# A nanobody against a bacterial phycobilisome protein, one trial at a time

The target is a phycobilisome protein from Bacteria; the sequence shown may be one domain of it. The binder is a nanobody, and residues are numbered sequentially along each chain.

Target: MLQSSQLQTLRSRYLQLTNQTLPDLAKTRAFSVRFNHCFQRIILDNLFQTCWYEALESKTPAYQQLSTSQLEAAIDLAEAIIEQPDEYLNQLNDNSLRWRGHKN

Starting nanobody: QVQLQESGGGLVQPGGSLRLSCAASGSISEDYVMGWYRQPPGKQREWVATISSGGDADYADSVKGRFAISRDNAKNTVYLQMNDLKPEDTAVYYCNADLGDRISWGQGTQVTVSS

The two are predicted to dock like this:
Amino acid sequence: MLQSSQLQTLRSRYLQLTNQTLPDLAKTRAFSVRFNHCFQRIILDNLFQTCWYEALESKTPAYQQLSTSQLEAAIDLAEAIIEQPDEYLNQLNDNSLRWRGHKN
Amino acid sequence: QVQLQESGGGLVQPGGSLRLSCAASGSISEDYVMGWYRQPPGKQREWVATISSGGDADYADSVKGRFAISRDNAKNTVYLQMNDLKPEDTAVYYCNADLGDRISWGQGTQVTVSS
């Protein structure tokens, strides 16, 4: 498989999950967030285990800077949010907020 | 691409007030969070305040009751009203716009609180 074709497929899946699937799911789940940018923040921060913009260029969309293995891991996180109890997402959000200094 | 332009920094005496502004321009088609961070001399950047597009504000404990963040969505501008300023508020203040998978940062504006 060509690297660029695989990369585009993974990017599209990641964006579908964060822009559509997870926000729609938030309408019926007890998530602490509900908007696409919240899910992107949460997934990216947990992927890097810090503020993601310390690992990537912040002005360029993060999904364009991820490798195939990083996109696969990000997709795995998004799918785990769907499959696990609501507390899983809420813990990932707490991690992100702690790294960003919003919680101690 | 979102571009941010900050203004309002300066030198002020303890107990004084300043109002910072941050104007956002460029393509913004979704909800986003705007915020203020600061970097004191010799320290790491720390969060100060954020405000959602719906106007929900949140603050670091060190500034609660003294600082107020607000936004004018028609102008894509966020403000930070800083009252009862203290020497420990001295820092470069940075505005950001958090779009989730992108973050735009301003260049920073210096606030110095000194007698």
């Amino acid at each position: 498989m060509l690297q660029s074709s695989q990369l585009q497929t993974l990017r599209s899946r990641y964006l579908q999950l964060t822009n559509q699937t997870l926000p729609d799911l938030a309408k019926t789940r007890a998530f602490s967030v509900r908007f696409n940018h919240c899910f992107q923040r949460i997934i990216l921060d947990n992927l890097f285990q810090t503020c993601w913009y310390e690992a990537l260029e912040s002005k360029t969309p993060a999904y364009q800077q991820l490798s195939t293995s990083q996109l696969e891991a990000a997709i795995d996180l998004a799918e785990a949010i769907i499959e696990q109890p609501d507390e899983y997402l809420n813990q990932l959000n707490d991690n992100s907020l702690r790294w960003r200094g919003h919680k101690n | 691409q979102v571009q941010l332009q900050e203004s309002g920094g300066g030198l002020v005496q303890p107990g004084g007030s300043l109002r910072l502004s941050c104007a956002a321009s460029g393509s913004i088609s979704e909800d986003y969070v705007m915020g203020w961070y600061r970097q004191p001399p010799g320290k790491q950047r720390e969060w100060v305040a954020t405000i959602s597009s719906g106007g929900d504000a949140d603050y670091a404990d060190s500034v609660k009751g003294r600082f107020a963040i607000s936004r004018d969505n028609a102008k894509n501008t966020v403000y930070l009203q800083m009252n009862d300023l203290k020497p420990e508020d001295t820092a470069v203040y940075y505005c950001n716009a958090d779009l989730g998978d992108r973050i735009s940062w301003g260049q920073g504006t210096q606030v110095t609180v000194s007698s």

The structures are computed, and so are the outcomes: each effect described below reflects how a structure prediction model scores the interface, and none has been measured.

## Trial 1: S53T/R102L/I103Y

The first trial makes three replacements in the starting sequence. S53, in CDR2, has no steady contact with the target. R102 and I103 are neighbors in CDR3: R102 lies against target T60 and P61, while I103 sits against W52 and Y53 and hydrogen-bonds through its backbone to S58.

Together, the replacements are predicted to be highly advantageous, and all three carry forward. L102 keeps T60 and P61 and adds K59. Y103 keeps every contact of I103, now with an aromatic ring beside W52 and Y53. Elsewhere, binder D31 comes to rest on F35 and Y37 hydrogen-bonds to the backbone of R100, while E30 loses its hydrogen bond to N36. A likely reason is the better match of leucine and tyrosine to a largely nonpolar, aromatic patch, though the three effects are not separated.

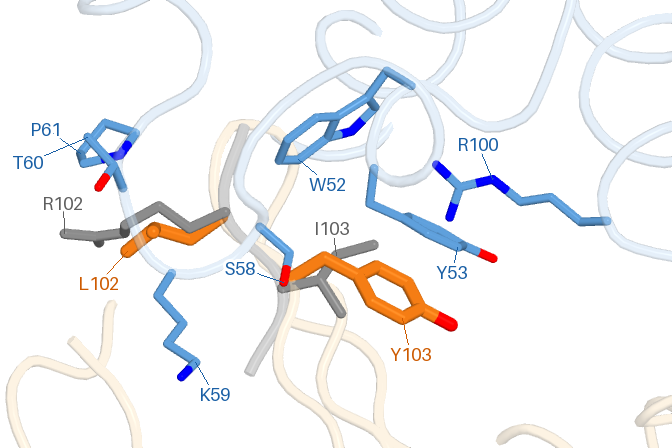
R102L and I103Y near target residues W52, Y53, S58, K59, T60, P61 and R100, with the old side chains in gray, the new ones in orange and the target in blue. These views use one predicted model apiece and draw its polar contacts as dashes; the text goes by what most predictions agree on, which may be fewer bonds.

## Trial 2: L99Y

L99 is in CDR3, where it makes only light contact with target H37 and Q40. This replacement exchanges it for a larger, aromatic side chain with a hydroxyl group.

L99Y is predicted to be severely damaging, so the parent sequence keeps L99. The model no longer settles on a clear placement for the nanobody, which leaves no new contacts to describe. Tyrosine may simply be too bulky here, but the light contacts of L99 do not by themselves explain so large a loss.

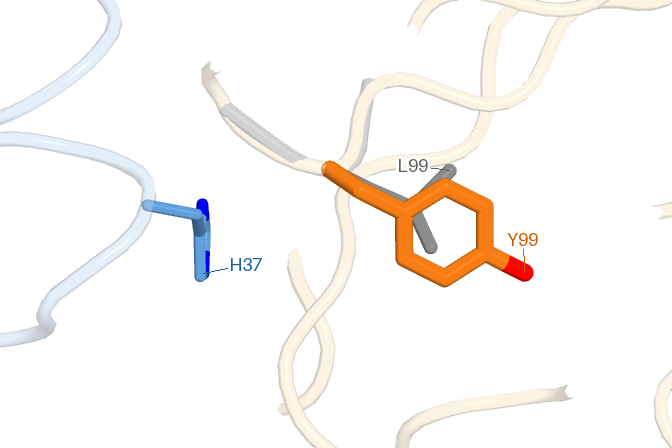
L99Y beside target residue H37.

## Trial 3: D31G/D98E/Y103F

Three positions change. D31, in CDR1, lies against target F35. D98, in CDR3, forms a salt bridge with R100. Y103 sits against W52 and Y53, with backbone hydrogen bonds to S58.

The model predicts a heavily damaging effect, and the parent sequence stands. No reliable arrangement of the complex emerges. Two of the replacements are conservative: glutamate keeps the negative charge of D98 but is longer, and phenylalanine keeps the ring of Y103 but lacks its hydroxyl. The trial cannot say which of the three matters most.

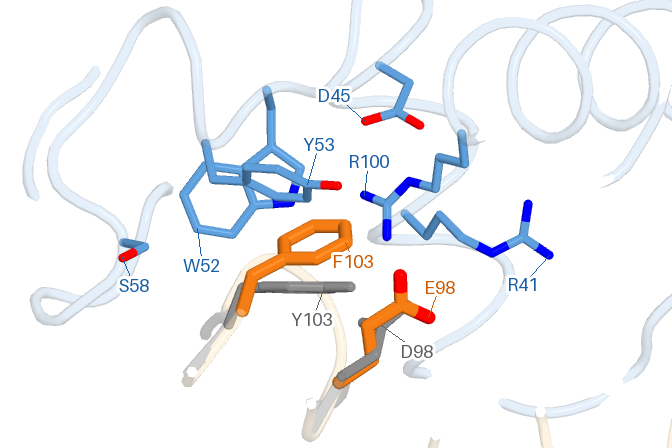
D98E and Y103F laid onto the earlier design's pose, with target residues R41, D45, W52, Y53, S58 and R100.

## Trial 4: Y32H

Y32 belongs to CDR1 and just reaches target H37. Histidine in its place is smaller and more polar, though still aromatic.

This single replacement is predicted to be strongly damaging, and Y32 stays. With histidine there, the predicted binding mode dissolves. The slight contact with H37 does not account for the size of the effect; Y32 may matter more to the shape of the nanobody's own loops than to direct contact.

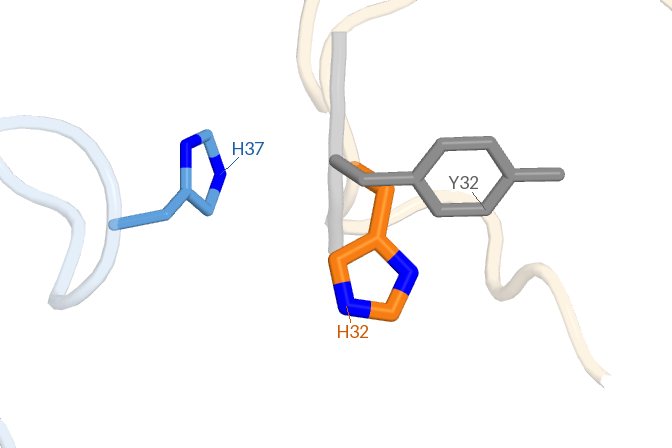
Y32H beside target residue H37.

## Trial 5: V33N/L102I/Y103L

V33, in CDR1, touches H37 only lightly. L102 lies against target K59, T60 and P61, and Y103 covers W52 and Y53 while its backbone bonds to S58. The replacements bring in a polar side chain at 33 and rearrange the nonpolar ones at 102 and 103.

As a set, they are predicted to be very damaging, and none is kept. The model offers no dependable pose. Losing the aromatic ring at 103 is a plausible contributor, but the trial does not isolate it.

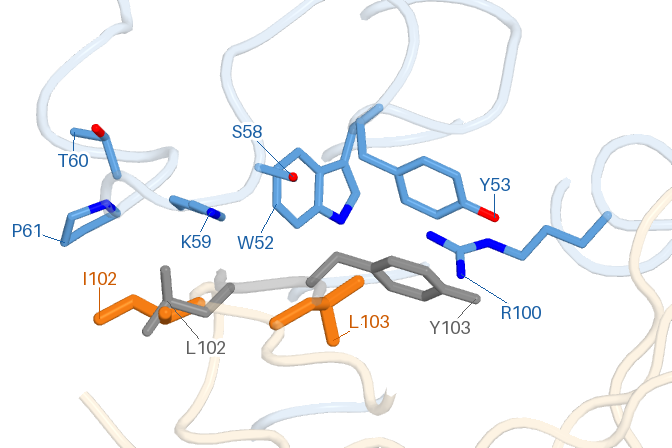
L102I and Y103L near target residues W52, Y53, S58, K59, T60, P61 and R100.

## Trial 6: D101T

D101 is a busy CDR3 residue. Its side chain hydrogen-bonds to target Y14 and to the backbone of Y63, and it lies against Y14, Q40 and Y63. Its backbone bonds to Q40 and to the backbone of A62.

Replacing it with threonine is predicted to be profoundly damaging, so D101 remains. The interface is no longer placed with any confidence. Threonine offers a single hydroxyl where aspartate has a carboxylate, and that may be too little to sustain both side-chain hydrogen bonds.

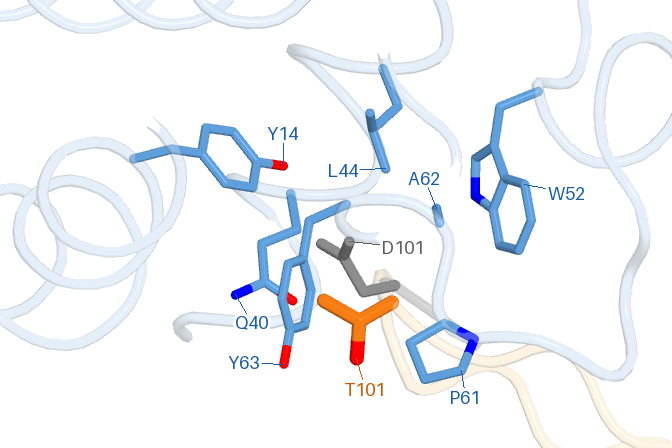
D101T among target residues Y14, Q40, L44, W52, P61, A62 and Y63.

## Trial 7: G100L

G100, next door in CDR3, has no side chain; its backbone hydrogen-bonds to target W52. Leucine adds a sizeable nonpolar group at this point.

The prediction is of a greatly damaging change, and G100 is retained. No clear binding mode survives. The probable reason is bulk: the loop passes close to the target here, and a leucine side chain needs room that glycine does not.

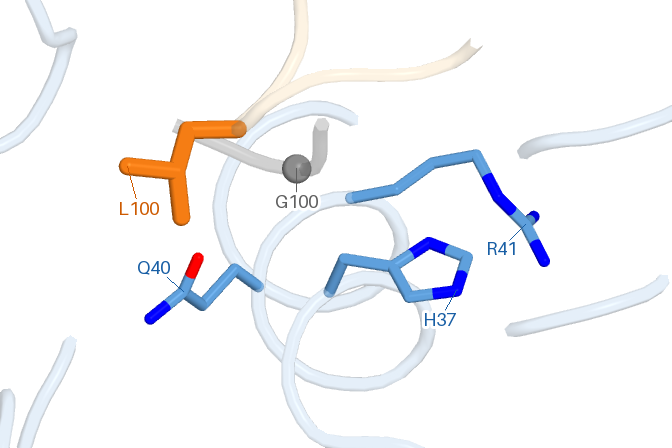
G100L near target residues H37, Q40 and R41.

## Trial 8: Y103T

This trial returns to Y103 alone, which lies against target W52 and Y53 and bonds to S58 through its backbone. Threonine keeps a hydroxyl but is much smaller and has no ring.

On its own, Y103T is predicted to be strongly damaging, and the parent sequence is unchanged. The model fails to find a convincing pose. Because nothing else differs, the loss belongs to this position, and the missing aromatic surface beside W52 and Y53 is the likeliest cause.

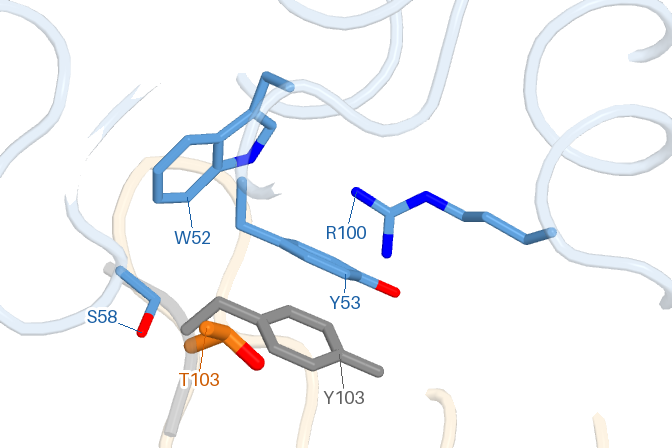
Y103T near target residues W52, Y53, S58 and R100.

## Trial 9: D31P/Y32H/G100N/Y103I

Four positions change, two in each of two loops. In CDR1, D31 rests on target F35 and Y32 grazes H37. In CDR3, the backbone of G100 bonds to W52, and Y103 covers W52 and Y53 and bonds to S58.

The combination is predicted to be extremely damaging and is not carried forward. No trustworthy complex results. Y32H was already harmful alone in trial 4, so it probably contributes; the shares of the other three cannot be told apart.

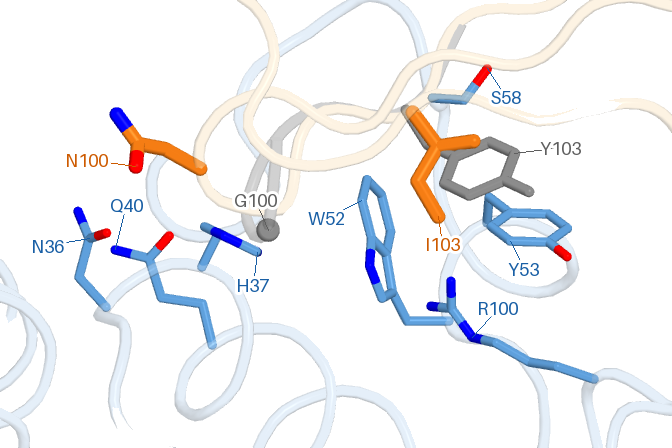
G100N and Y103I laid onto the earlier design's pose, with target residues N36, H37, Q40, W52, Y53, S58 and R100.

## Trial 10: Y32F/G100V/D101I/L102V

Here Y32 has its light contact with H37, G100 its backbone bond to W52, D101 its hydrogen bonds to Y14, Q40, A62 and Y63, and L102 its contact with K59, T60 and P61. All four replacements are nonpolar.

Predicted to be severely damaging as a group, they are all dropped. The nanobody has no settled position on the target. Isoleucine cannot form side-chain hydrogen bonds, so the bonds from D101 to Y14 and Y63 would be lost, which may be part of the reason.

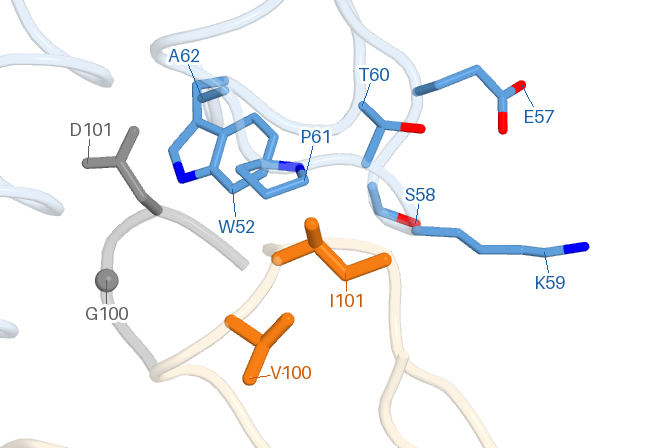
G100V and D101I laid onto the earlier design's pose, with target residues W52, E57, S58, K59, T60, P61 and A62.

## Trial 11: D101Q

D101 changes alone again. Its side chain bonds to target Y14 and the backbone of Y63, its backbone bonds to Q40 and A62, and it lies against Y14, Q40 and Y63. Glutamine is longer and uncharged, but still polar.

D101Q is predicted to be advantageous and joins the parent sequence. Q101 keeps the hydrogen bonds to Y14, A62 and the backbone of Y63, and adds contact with P61. The backbone bonds from position 101 to Q40 and from G100 to W52 disappear. Glutamine's extra length, with its hydrogen-bonding ability intact, probably outweighs those losses.

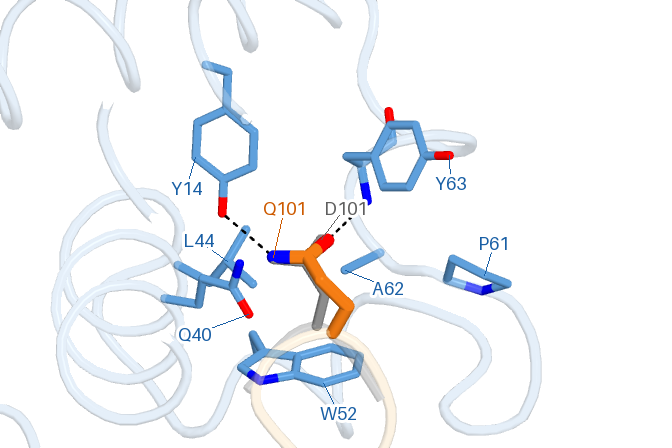
D101Q among target residues Y14, Q40, L44, W52, P61, A62 and Y63.

## Trial 12: D31I/Y32Q/G100S/Y103D

D31 lies against target F35, and Y32 barely meets H37. G100 now makes only slight contact with H37, Q40, R41, L44 and W52, while Y103 keeps its place against W52 and Y53 and its backbone bonds to S58.

The set is predicted to be drastically damaging, and the parent sequence holds. The pose is lost. Aspartate at 103 puts a negative charge where an aromatic ring had faced W52 and Y53, a likely penalty, though the four changes remain entangled.

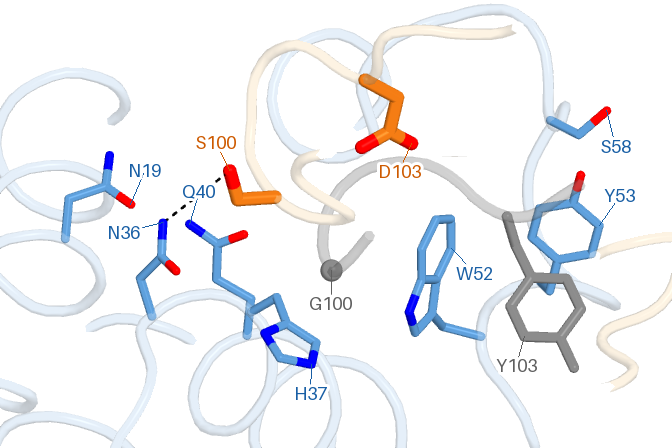
G100S and Y103D near target residues N19, N36, H37, Q40, W52, Y53 and S58.

## Trial 13: D98S/Q101N/L102Q

All three replacements are in CDR3. D98 forms the salt bridge with target R100, Q101 bonds to Y14, A62 and Y63, and L102 lies against K59, T60 and P61.

They are predicted to be strongly damaging together, and none is adopted. The model cannot place the complex convincingly. Serine has no charge to pair with R100, which is a reasonable partial explanation; asparagine is also shorter than glutamine, and the Q at 102 is more polar than leucine.

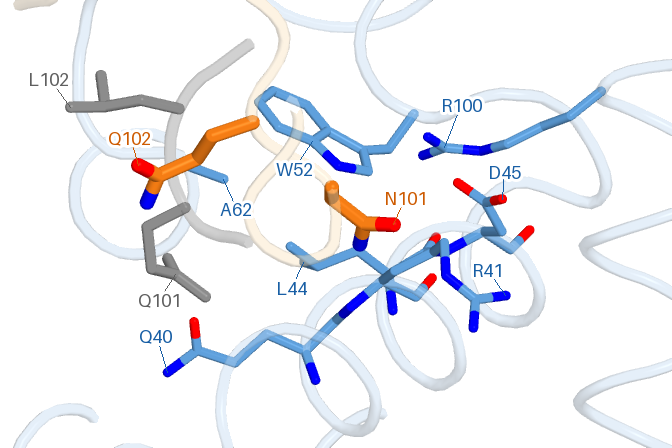
Q101N and L102Q laid onto the earlier design's pose, with target residues Q40, R41, L44, D45, W52, A62 and R100.

## Trial 14: V33I/Q101D/Y103E

V33 touches H37 lightly, Q101 holds its hydrogen bonds to Y14, A62 and Y63, and Y103 lies against W52 and Y53. One replacement, Q101D, restores an earlier residue.

The result is predicted to be highly damaging, and the parent sequence stays put. No firm pose remains. D101 was compatible with a well-defined interface before trial 11, so the collapse probably owes more to the other changes or to the combination. Glutamate at 103, charged and without a ring, is a plausible culprit.

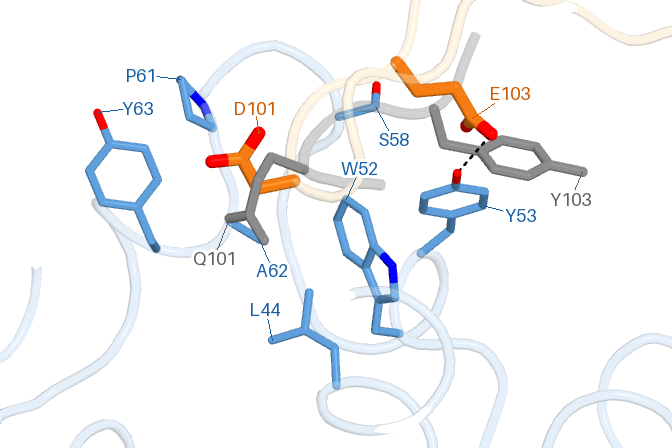
Q101D and Y103E near target residues L44, W52, Y53, S58, P61, A62 and Y63.

## Trial 15: D31S/L99Q/Q101L

D31 rests on target F35, L99 has slight contact with H37 and Q40, and Q101 bonds to Y14, A62 and the backbone of Y63. The replacements swap polar for nonpolar at 101 and the reverse at 99.

This exchange is predicted to be deeply damaging and goes no further. The binding mode becomes undefined. Leucine at 101 cannot supply the side-chain hydrogen bonds to Y14 and Y63, which may explain part of the loss.

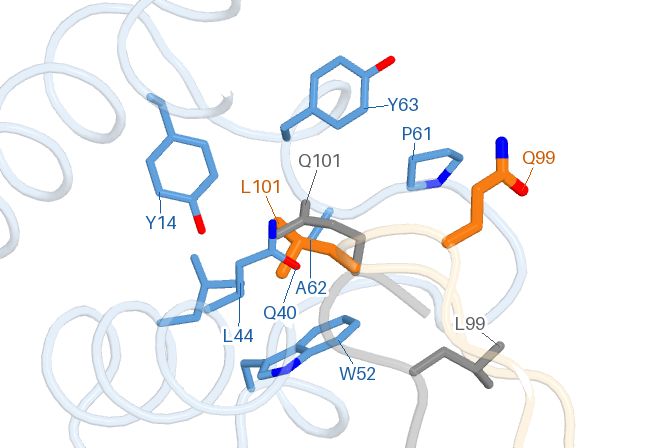
L99Q and Q101L among target residues Y14, Q40, L44, W52, P61, A62 and Y63.

## Trial 16: Q101D/L102K/Y103P

Three consecutive CDR3 residues change: Q101, with its bonds to Y14, A62 and Y63; L102, against K59, T60 and P61; and Y103, against W52 and Y53 and bonded to S58.

The model rates the trio as severely damaging, and the parent sequence is kept. It gives no clear picture of the complex. Lysine at 102 would bring a positive charge close to target K59, a probable source of repulsion, but the trial does not separate it from its neighbors.

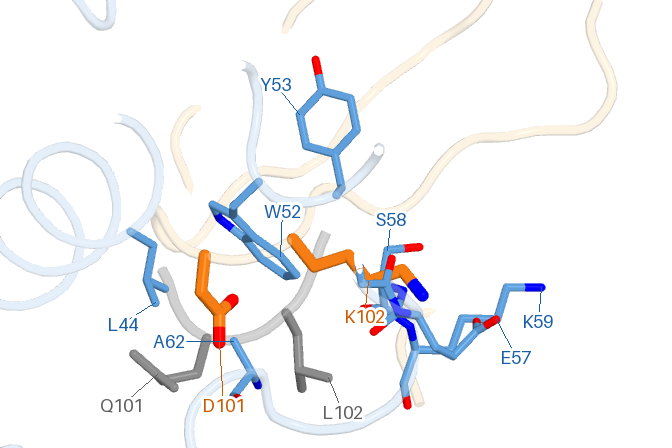
Q101D and L102K laid onto the earlier design's pose, with target residues L44, W52, Y53, L56, E57, S58, K59 and A62.

## Trial 17: D31I/V33I/Q101D/Y103I

D31 lies against F35, V33 brushes H37, Q101 bonds to Y14, A62 and Y63, and Y103 covers W52 and Y53. Positions 101 and 103 return to their starting residues, while both CDR1 replacements are isoleucine.

These four are predicted to be strongly damaging, and all are set aside. No stable placement is found. The starting design did have a defined interface with D101 and I103, so those two residues alone are an incomplete explanation, and the contacts do not settle the matter.

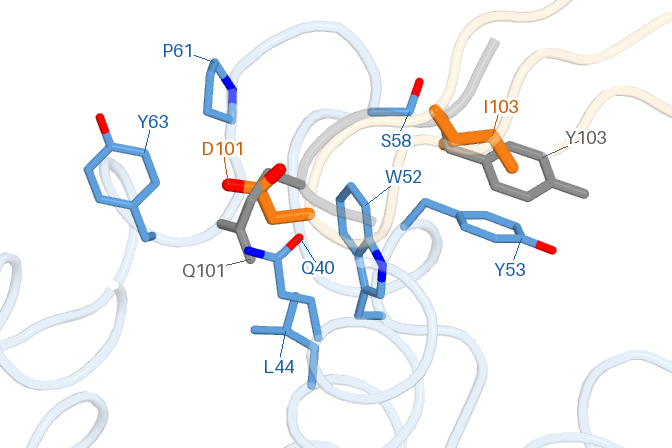
Q101D and Y103I near target residues Q40, L44, W52, Y53, S58, P61 and Y63.

## Trial 18: L99S

L99, with its light contact to target H37 and Q40, is replaced on its own by serine, which is smaller and polar.

L99S is predicted to be severely damaging, and L99 stays. This time the complex can still be examined. S99 touches the same two residues just as lightly, but the surroundings shift: Q1 gains hydrogen bonds to S58 and T53 meets H37, while Y37 loses its bond to the backbone of R100 and Q101 loses Y14 entirely. The smaller side chain probably supports the loop less well.

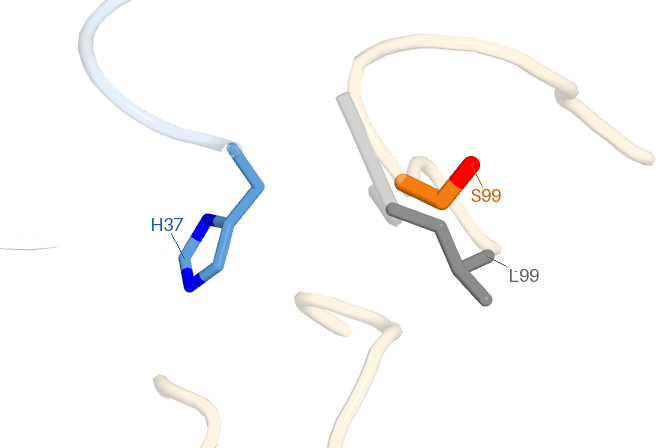
L99S beside target residue H37.

## Trial 19: E30D/D31N/V33A/G54D

Three replacements are in CDR1 and one in CDR2. E30 has no steady contact with the target, D31 lies against F35, V33 lightly touches H37, and G54 makes no steady contact.

The group is predicted to be advantageous, and all four replacements enter the parent sequence. N31 still rests on F35, A33 still just touches H37, and D30 remains without a steady partner. The clearest gain is D54, which forms a salt bridge with target R34 and lies against F35, where T53 now joins it. Pairing opposite charges is the likely benefit, although G54D was not tested alone.

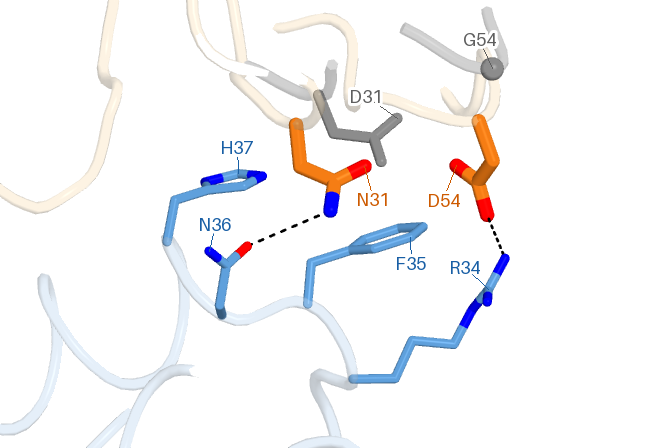
D31N and G54D near target residues R34, F35, N36 and H37.

## The final design

The sequence left after trial 19 is the best of the run, and its predicted improvement over the starting design is large. It carries E30D, D31N, V33A, S53T, G54D, D101Q, R102L and I103Y.

Final nanobody: QVQLQESGGGLVQPGGSLRLSCAASGSISDNYAMGWYRQPPGKQREWVATISTDGDADYADSVKGRFAISRDNAKNTVYLQMNDLKPEDTAVYYCNADLGQLYSWGQGTQVTVSS

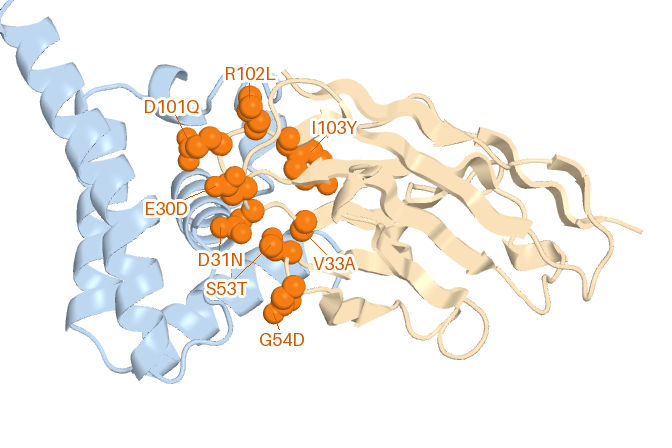
The whole final complex, with the target in pale blue, the binder in pale orange and the side chains that differ from the start shown as orange spheres.

## What this target wants from a binder

The predictions favor a CDR3 that does most of the work. Position 103 wants a tyrosine against target W52 and Y53. Threonine there is damaging on its own, and every other substitute for tyrosine failed in company, so the need for its hydroxyl is unproven. Position 101 wants a polar side chain that can hydrogen-bond to Y14 and the backbone of Y63: glutamine is favored over aspartate, and threonine is damaging.

Position 102 appears to suit leucine, against K59, T60 and P61, but its replacements were only ever tested alongside others. The same caution applies to D98, whose negative charge pairs with R100: both of its replacements came in groups that failed.

Some positions matter beyond their visible contacts. L99 is best left alone, since both a larger tyrosine and a smaller serine are damaging. G100 should stay small, as leucine is damaging, and Y32 should not become histidine.

At the edge of the interface, an acidic residue at 54 is a promising partner for R34, and asparagine at 31 is compatible with F35, though both arrived together with other changes. In the framework, Y37 and W47 contact the R100 to H102 stretch and are worth preserving.

What the predictions advise against is bulk at position 100, loss of the aromatic ring at 103, and loss of hydrogen-bonding ability at 101. A positive charge at 102, near K59, also looks unwise, with less certainty.